# A minibinder at the helix and strand edge of TolA

A histidine near the start of a helix offered this binding site a ring suited to both packing and hydrogen bonding. It belonged to the target, the Klebsiella cell envelope integrity protein TolA, which a 76-residue minibinder met along that helix and a neighboring strand.

Target sequence: MTCLFAPSLGNLGSPTFPPEHSKIVVYAAQIRNAIVAEMYEPDAYKGKACSIRIYLQPDGSVNSATAKEGDAKLCKAAISAITRAKIPAAPDNETYQRVKNAALDFRL

Starting binder: QSKEERKEEFERLAEEIYRRLERRGFKDELPGYKDEKNGYKPPAYYDPENDEITLNIADYSDEVIEALEEILEELQ

Here is the predicted structure of the unmutated complex.
């Protein structure tokens, strides 16, 4: 009996991905949703991009967010949104360790 | 596990997610997901140069986000 057996219902043809990778993508989507929820006018930044480095705590709080490059107005707005974001806690320590020091490719 | 192996695993996952989103009719609603020069950029992808996860912050609809979450539960 393998640890790769999924608990989900009837999923024929499921690829054999390590479960930790799926958890990382799910947690990333939750982080994205929390950040975007704090953006006031995301459509105002259409076609703009910003690269940001963030450091997370296990409980989802942000230790720091630093813009590396990008549109100055978008970067400022993104850092503000990150600071306000209510990011959920990481689902486990393994996922946290893989995501705690993340690069954000912020493109709206 | 090597950096290249991690990258390949994330790319296979990203491609499978993309195919499932396509089958659900979201092909043209995935800004920034597929780039002919950079490959697949789901909400999280692996950067082997820095051995780190990059988060792709793109403006996806609520319907796409729901589908993504369902697909990821199916793949677990």

In the starting model, the binder's first helix lay against TolA F17 and H21, while its second strand paired with the target backbone from A103 to R107. Each round mutated the binder that was then the running best. All structures and outcomes here were computed from models of the interface, not measured.

## The paired strand and flanking helices

Round 1 combined E9K with I57L and gave a poorer predicted binder. Binder E9 had rested on TolA P18, while I57 had packed against TolA R32, L104 and F106 within the strand pairing. Leucine favors strands less than isoleucine does, but the variant could not be placed reliably, so the cause remained uncertain.

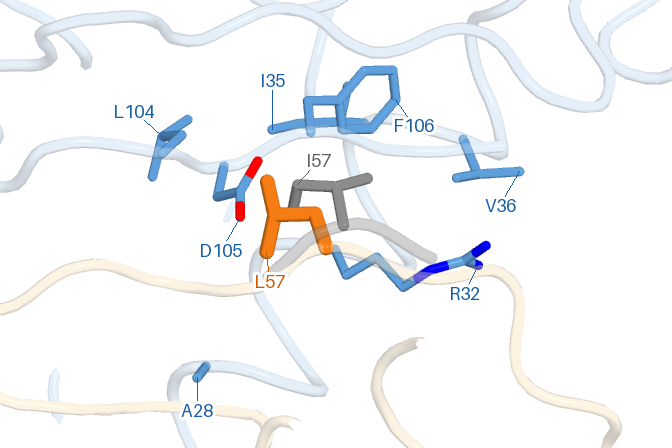
I57L is shown near TolA R32, L104 and F106, with the old side chain gray, the new one orange and target residues blue. Throughout, dashed lines are the polar contacts of just the one model drawn; a bond that most other predictions lack is treated as absent in the text.

With E16G and L55K in round 2, predicted binding was much weaker. Binder E16 had touched TolA F17, and strand residue L55 had nestled among TolA A28, I31, A102 and L104. No dependable pose emerged, although a charge in that nonpolar patch and a glycine in the first helix were both plausible liabilities.

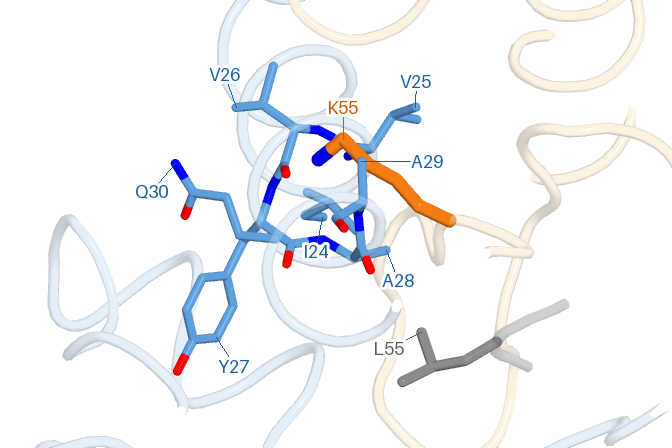
L55K is overlaid on the earlier pose beside TolA I24, V25 and A28.

Round 3, E16D with I53M, was computed to be unfavorable. It shortened the side chain facing TolA F17 and replaced a beta-branched strand residue that had leaned on TolA R98. The modelled complex was too uncertain for its contacts to explain the decline.

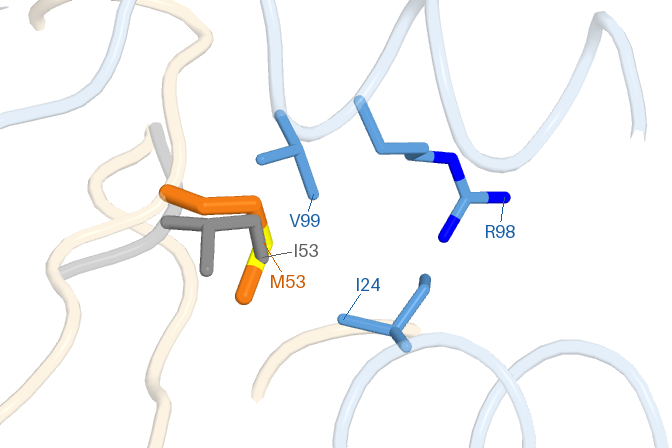
I53M is shown with TolA I24, R98 and V99.

L55S and L68Y, in round 4, were expected to reduce affinity sharply. Binder L68, on the second helix, had only grazed TolA A29, whereas L55 had filled a hydrophobic patch that serine would probably cover poorly. Again no reliable pose was found, and the starting design remained the running best.

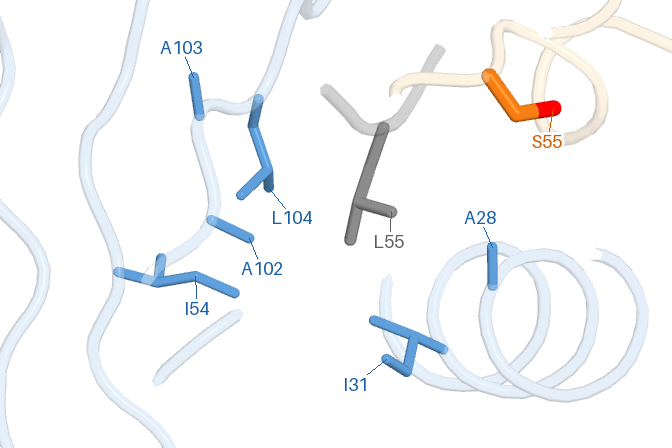
L55S is overlaid on the earlier pose among TolA A28, I31, A102 and L104.

## The helix face around H21 and V25

Round 5 introduced F10W and E74Q, and predicted binding became much stronger. In the first helix, F10 had simply packed against TolA H21. Tryptophan kept that contact, hydrogen bonded to the histidine and reached TolA I24 and V25, as suits a broad ring with an NH donor. Binder position 74 made no lasting contact in either form, making W10 the likelier cause, though it was not tested alone. Both mutations were carried forward.

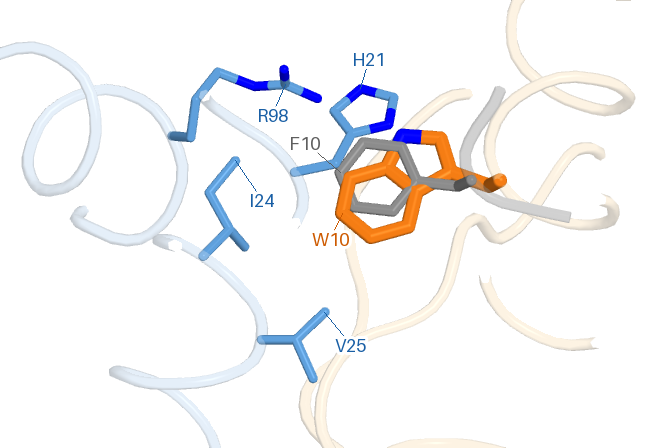
F10W is shown with TolA H21, I24 and V25.

In round 6, T54V, E69I and A in place of leucine at 72 (L72A) were together predicted to improve binding. On the binder strand, V54 added TolA D105 to threonine's contact with A103. On the second helix, I69 reached TolA A29, where glutamate had found no steady partner, while A72 kept TolA V25 but released S22 and V26. Binder E73 now met V26, suggesting that the helix had settled differently on this largely nonpolar face. All three mutations joined the running best.

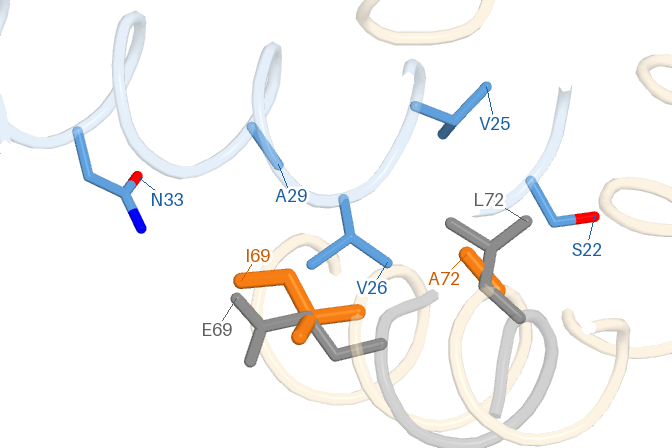
L72A and E69I are shown along TolA S22, V25, V26 and A29.

Round 7 paired W10Y with G32F and produced a far poorer predicted binder. Tyrosine still packed against TolA H21 and I24 but lacked the hydrogen bond, perhaps because its hydroxyl sat differently from the indole NH. Binder loop position 32 had no steady target contact before or after.

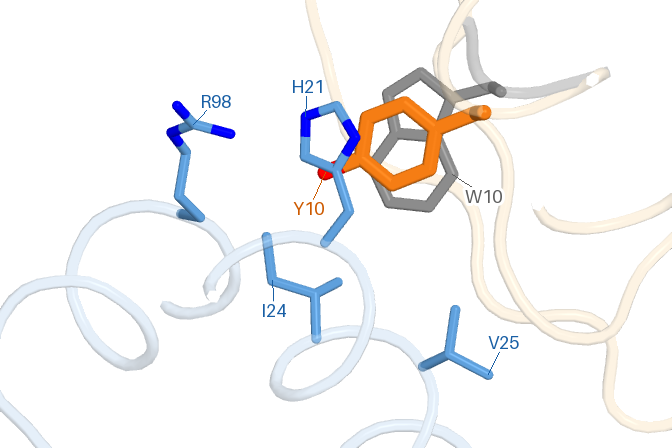
W10Y is shown beside TolA H21, I24 and V25.

The W10Y, L13W and I17V mutations of round 8 were computed to be strongly unfavorable. Binder W13 retained leucine's contacts with TolA F17 and H21, reached V25 and hydrogen bonded to S22. However, Y10 lost both the bond to TolA H21 and the packing on I24, and V17 no longer brushed TolA V25. Added contacts nearby apparently could not compensate.

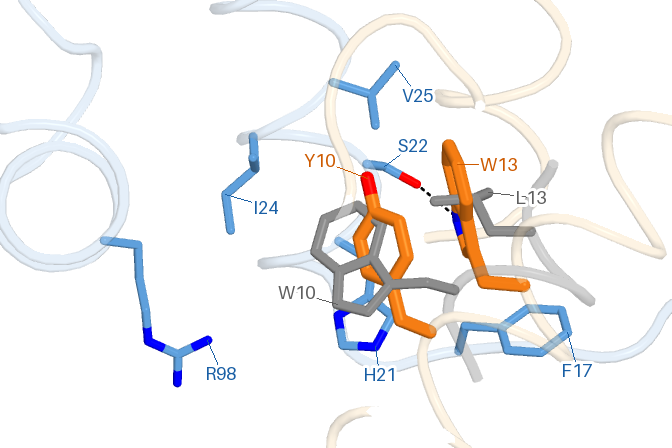
L13W and W10Y are shown with TolA F17, H21, S22 and I24.

Round 9 brought I17T, V54S and A72V, leaving predicted binding essentially unchanged. Binder T17 lost a faint contact with TolA V25, and S54 gave up most of valine's packing on the target strand. V72 gained packing and a backbone hydrogen bond at TolA S22. These effects may have cancelled, and the running best was kept.

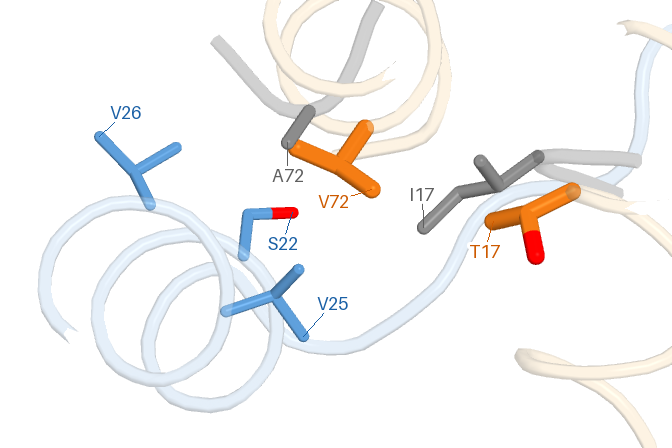
A72V and I17T are shown near TolA S22, V25 and V26.

L13Q and A72L were predicted to impair binding in round 10. Glutamine stayed against TolA F17 and H21 and hydrogen bonded to S22, while the restored leucine regained TolA S22 and V26. Binder E73 lost its own contact with V26. Either a polar amide between the rings or renewed bulk on the second helix could have been responsible.

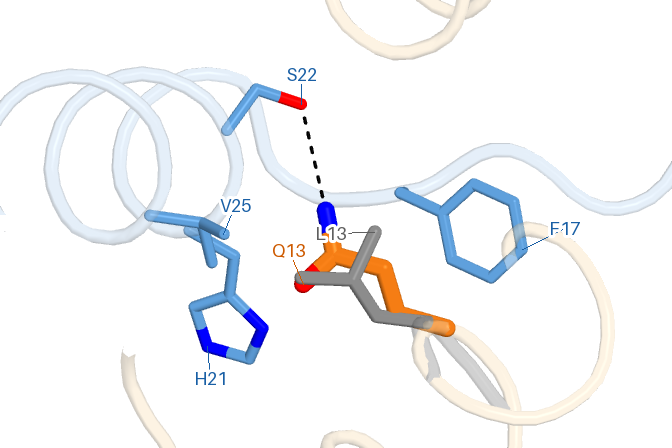
L13Q is shown among TolA F17, H21, S22 and V25.

## The surface around A28 and A29

Round 11, I17A with P43Y, was expected to reduce affinity greatly. The binder's loop proline had covered TolA A28 and A29, but tyrosine met only A28, and neighboring binder A44 lost TolA I24 and V25. The larger ring may have disturbed a close fit, although A17 also removed bulk from the first helix and lost the slight touch on V25.

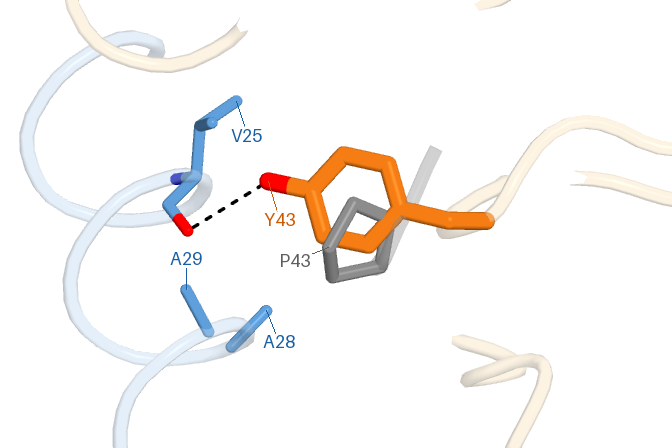
P43Y is shown against TolA V25, A28 and A29.

After E16R and P43G in round 12, predicted binding was far weaker. Arginine kept TolA F17 and added P15, but glycine scarcely reached TolA A28, and binder A44 again lost TolA I24. With both larger and smaller replacements appearing in poorer variants, proline's compact, rigid ring seemed well matched to the target's alanines.

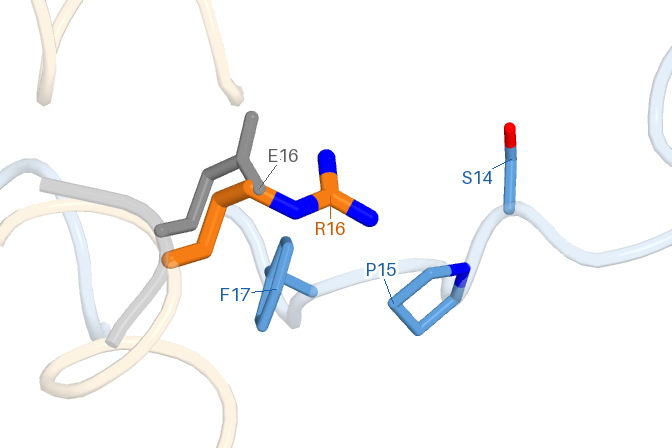
E16R is shown beside TolA S14, P15 and F17.

Round 13 combined L55Y, Y60H and I65E into a much poorer predicted binder. Y55 preserved the backbone pairing but left TolA I31 and spread to I24, A28 and V99, suggesting that it did not fit leucine's niche. Binder H60 kept tyrosine's contacts with TolA R32. E65 packed on TolA A29 and hydrogen bonded to N33, both of which isoleucine had only skimmed, though its charge may have carried a cost.

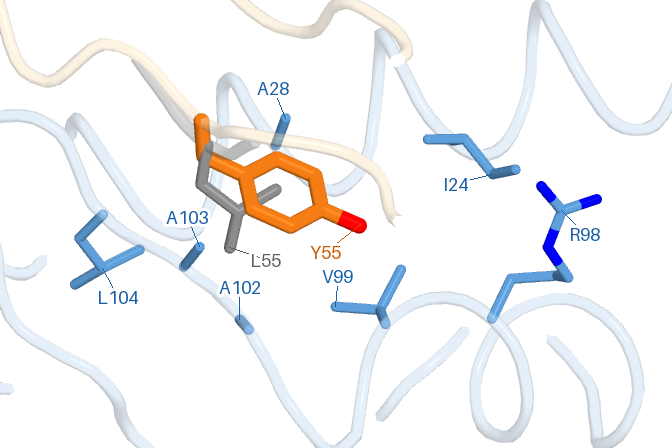
L55Y is shown among TolA I24, A28, V99, A102 and L104.

## The rim and the length of the target helix

D59Q and Q76S, in round 14, were computed to be unfavorable. Binder loop position 59 touched TolA L108 with either side chain. At the binder's C terminus, serine traded TolA S22 and K23 for P19, and nearby A72 lost TolA V25. That rearrangement offered a possible, unproven explanation.

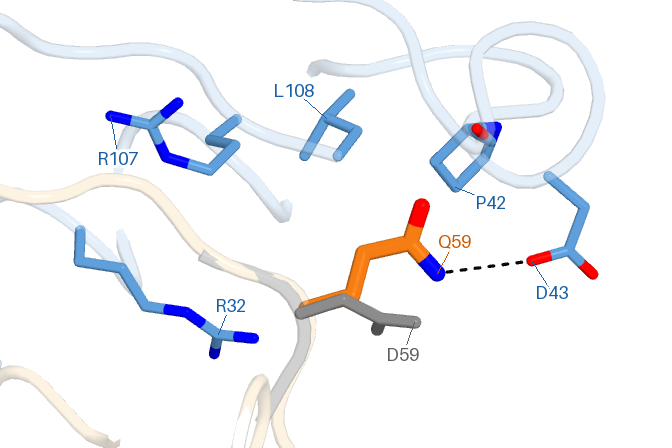
D59Q is shown with TolA R32, D43, R107 and L108.

In round 15, W10F and E73P were predicted to impair binding severely. Phenylalanine retained packing on TolA H21 and I24 but had no donor for the hydrogen bond. Binder P73 still touched TolA V26, yet proline could also have distorted the second helix, so the two effects could not be separated.

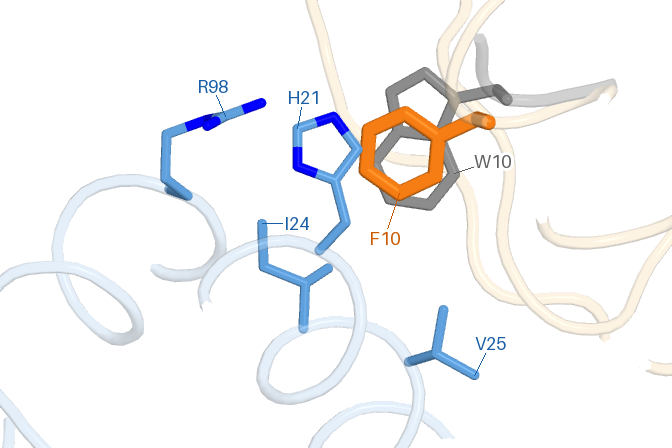
W10F is shown next to TolA H21, I24 and V25.

Round 16 introduced E9K, P43M and I65W, which were expected to reduce affinity markedly. Binder K9 left TolA P18, M43 left TolA A28 and A29, and W65 pressed on TolA A29 and R32, which isoleucine had only brushed. The whole binder shifted and W10 lost its bond to TolA H21, suggesting that local changes in bulk had unsettled the wider interface.

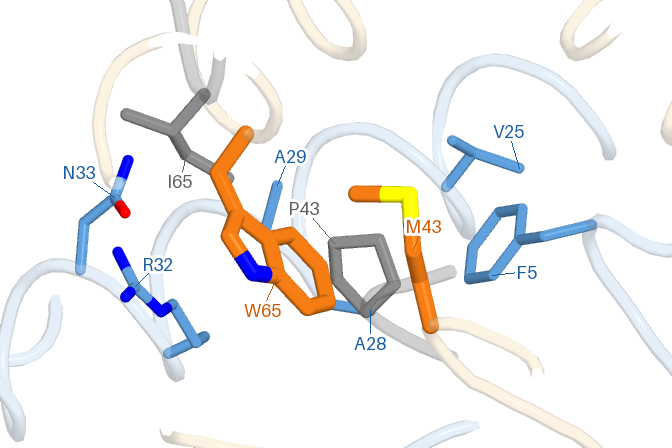
I65W and P43M are shown with TolA F5, A28, A29 and R32.

## The whole interface

The best design overall came from round 6 and carried F10W, T54V, E69I, L72A and E74Q. Its interface was modelled with confidence, and its predicted binding was much stronger than that of the starting design.

Final binder: QSKEERKEEWERLAEEIYRRLERRGFKDELPGYKDEKNGYKPPAYYDPENDEIVLNIADYSDEVIEALIEIAEQLQ

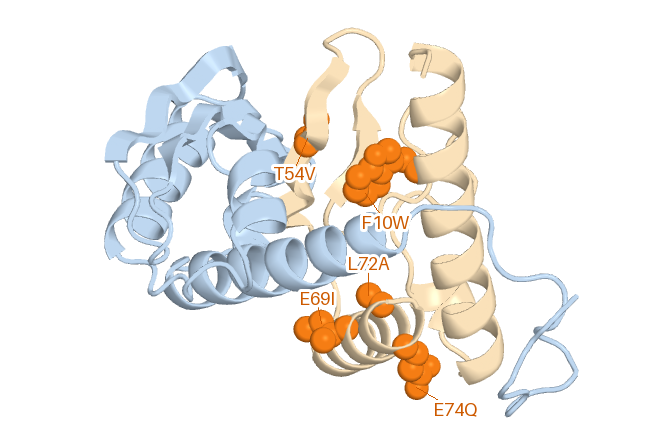
The final complex shows TolA in pale blue and the binder in pale orange, with side chains changed from the start as orange spheres.

The predictions favored tryptophan at binder position 10, packing on TolA H21 and I24 while hydrogen bonding to the histidine. They also favored a compact P43 over TolA A28 and A29, and a paired strand with aliphatic L55 and I57 facing TolA I31, L104 and F106. Nonpolar L13, V54 and I69 and a small residue at 72 accompanied the best result, on less decisive evidence.

Because every round changed several residues, each preference remained an inference. The models argued against tyrosine or phenylalanine at binder position 10, charged, small polar or bulky aromatic residues at 55, and glycine or large side chains at 43. Extra contacts elsewhere did not rescue predicted binding when those positions were disturbed.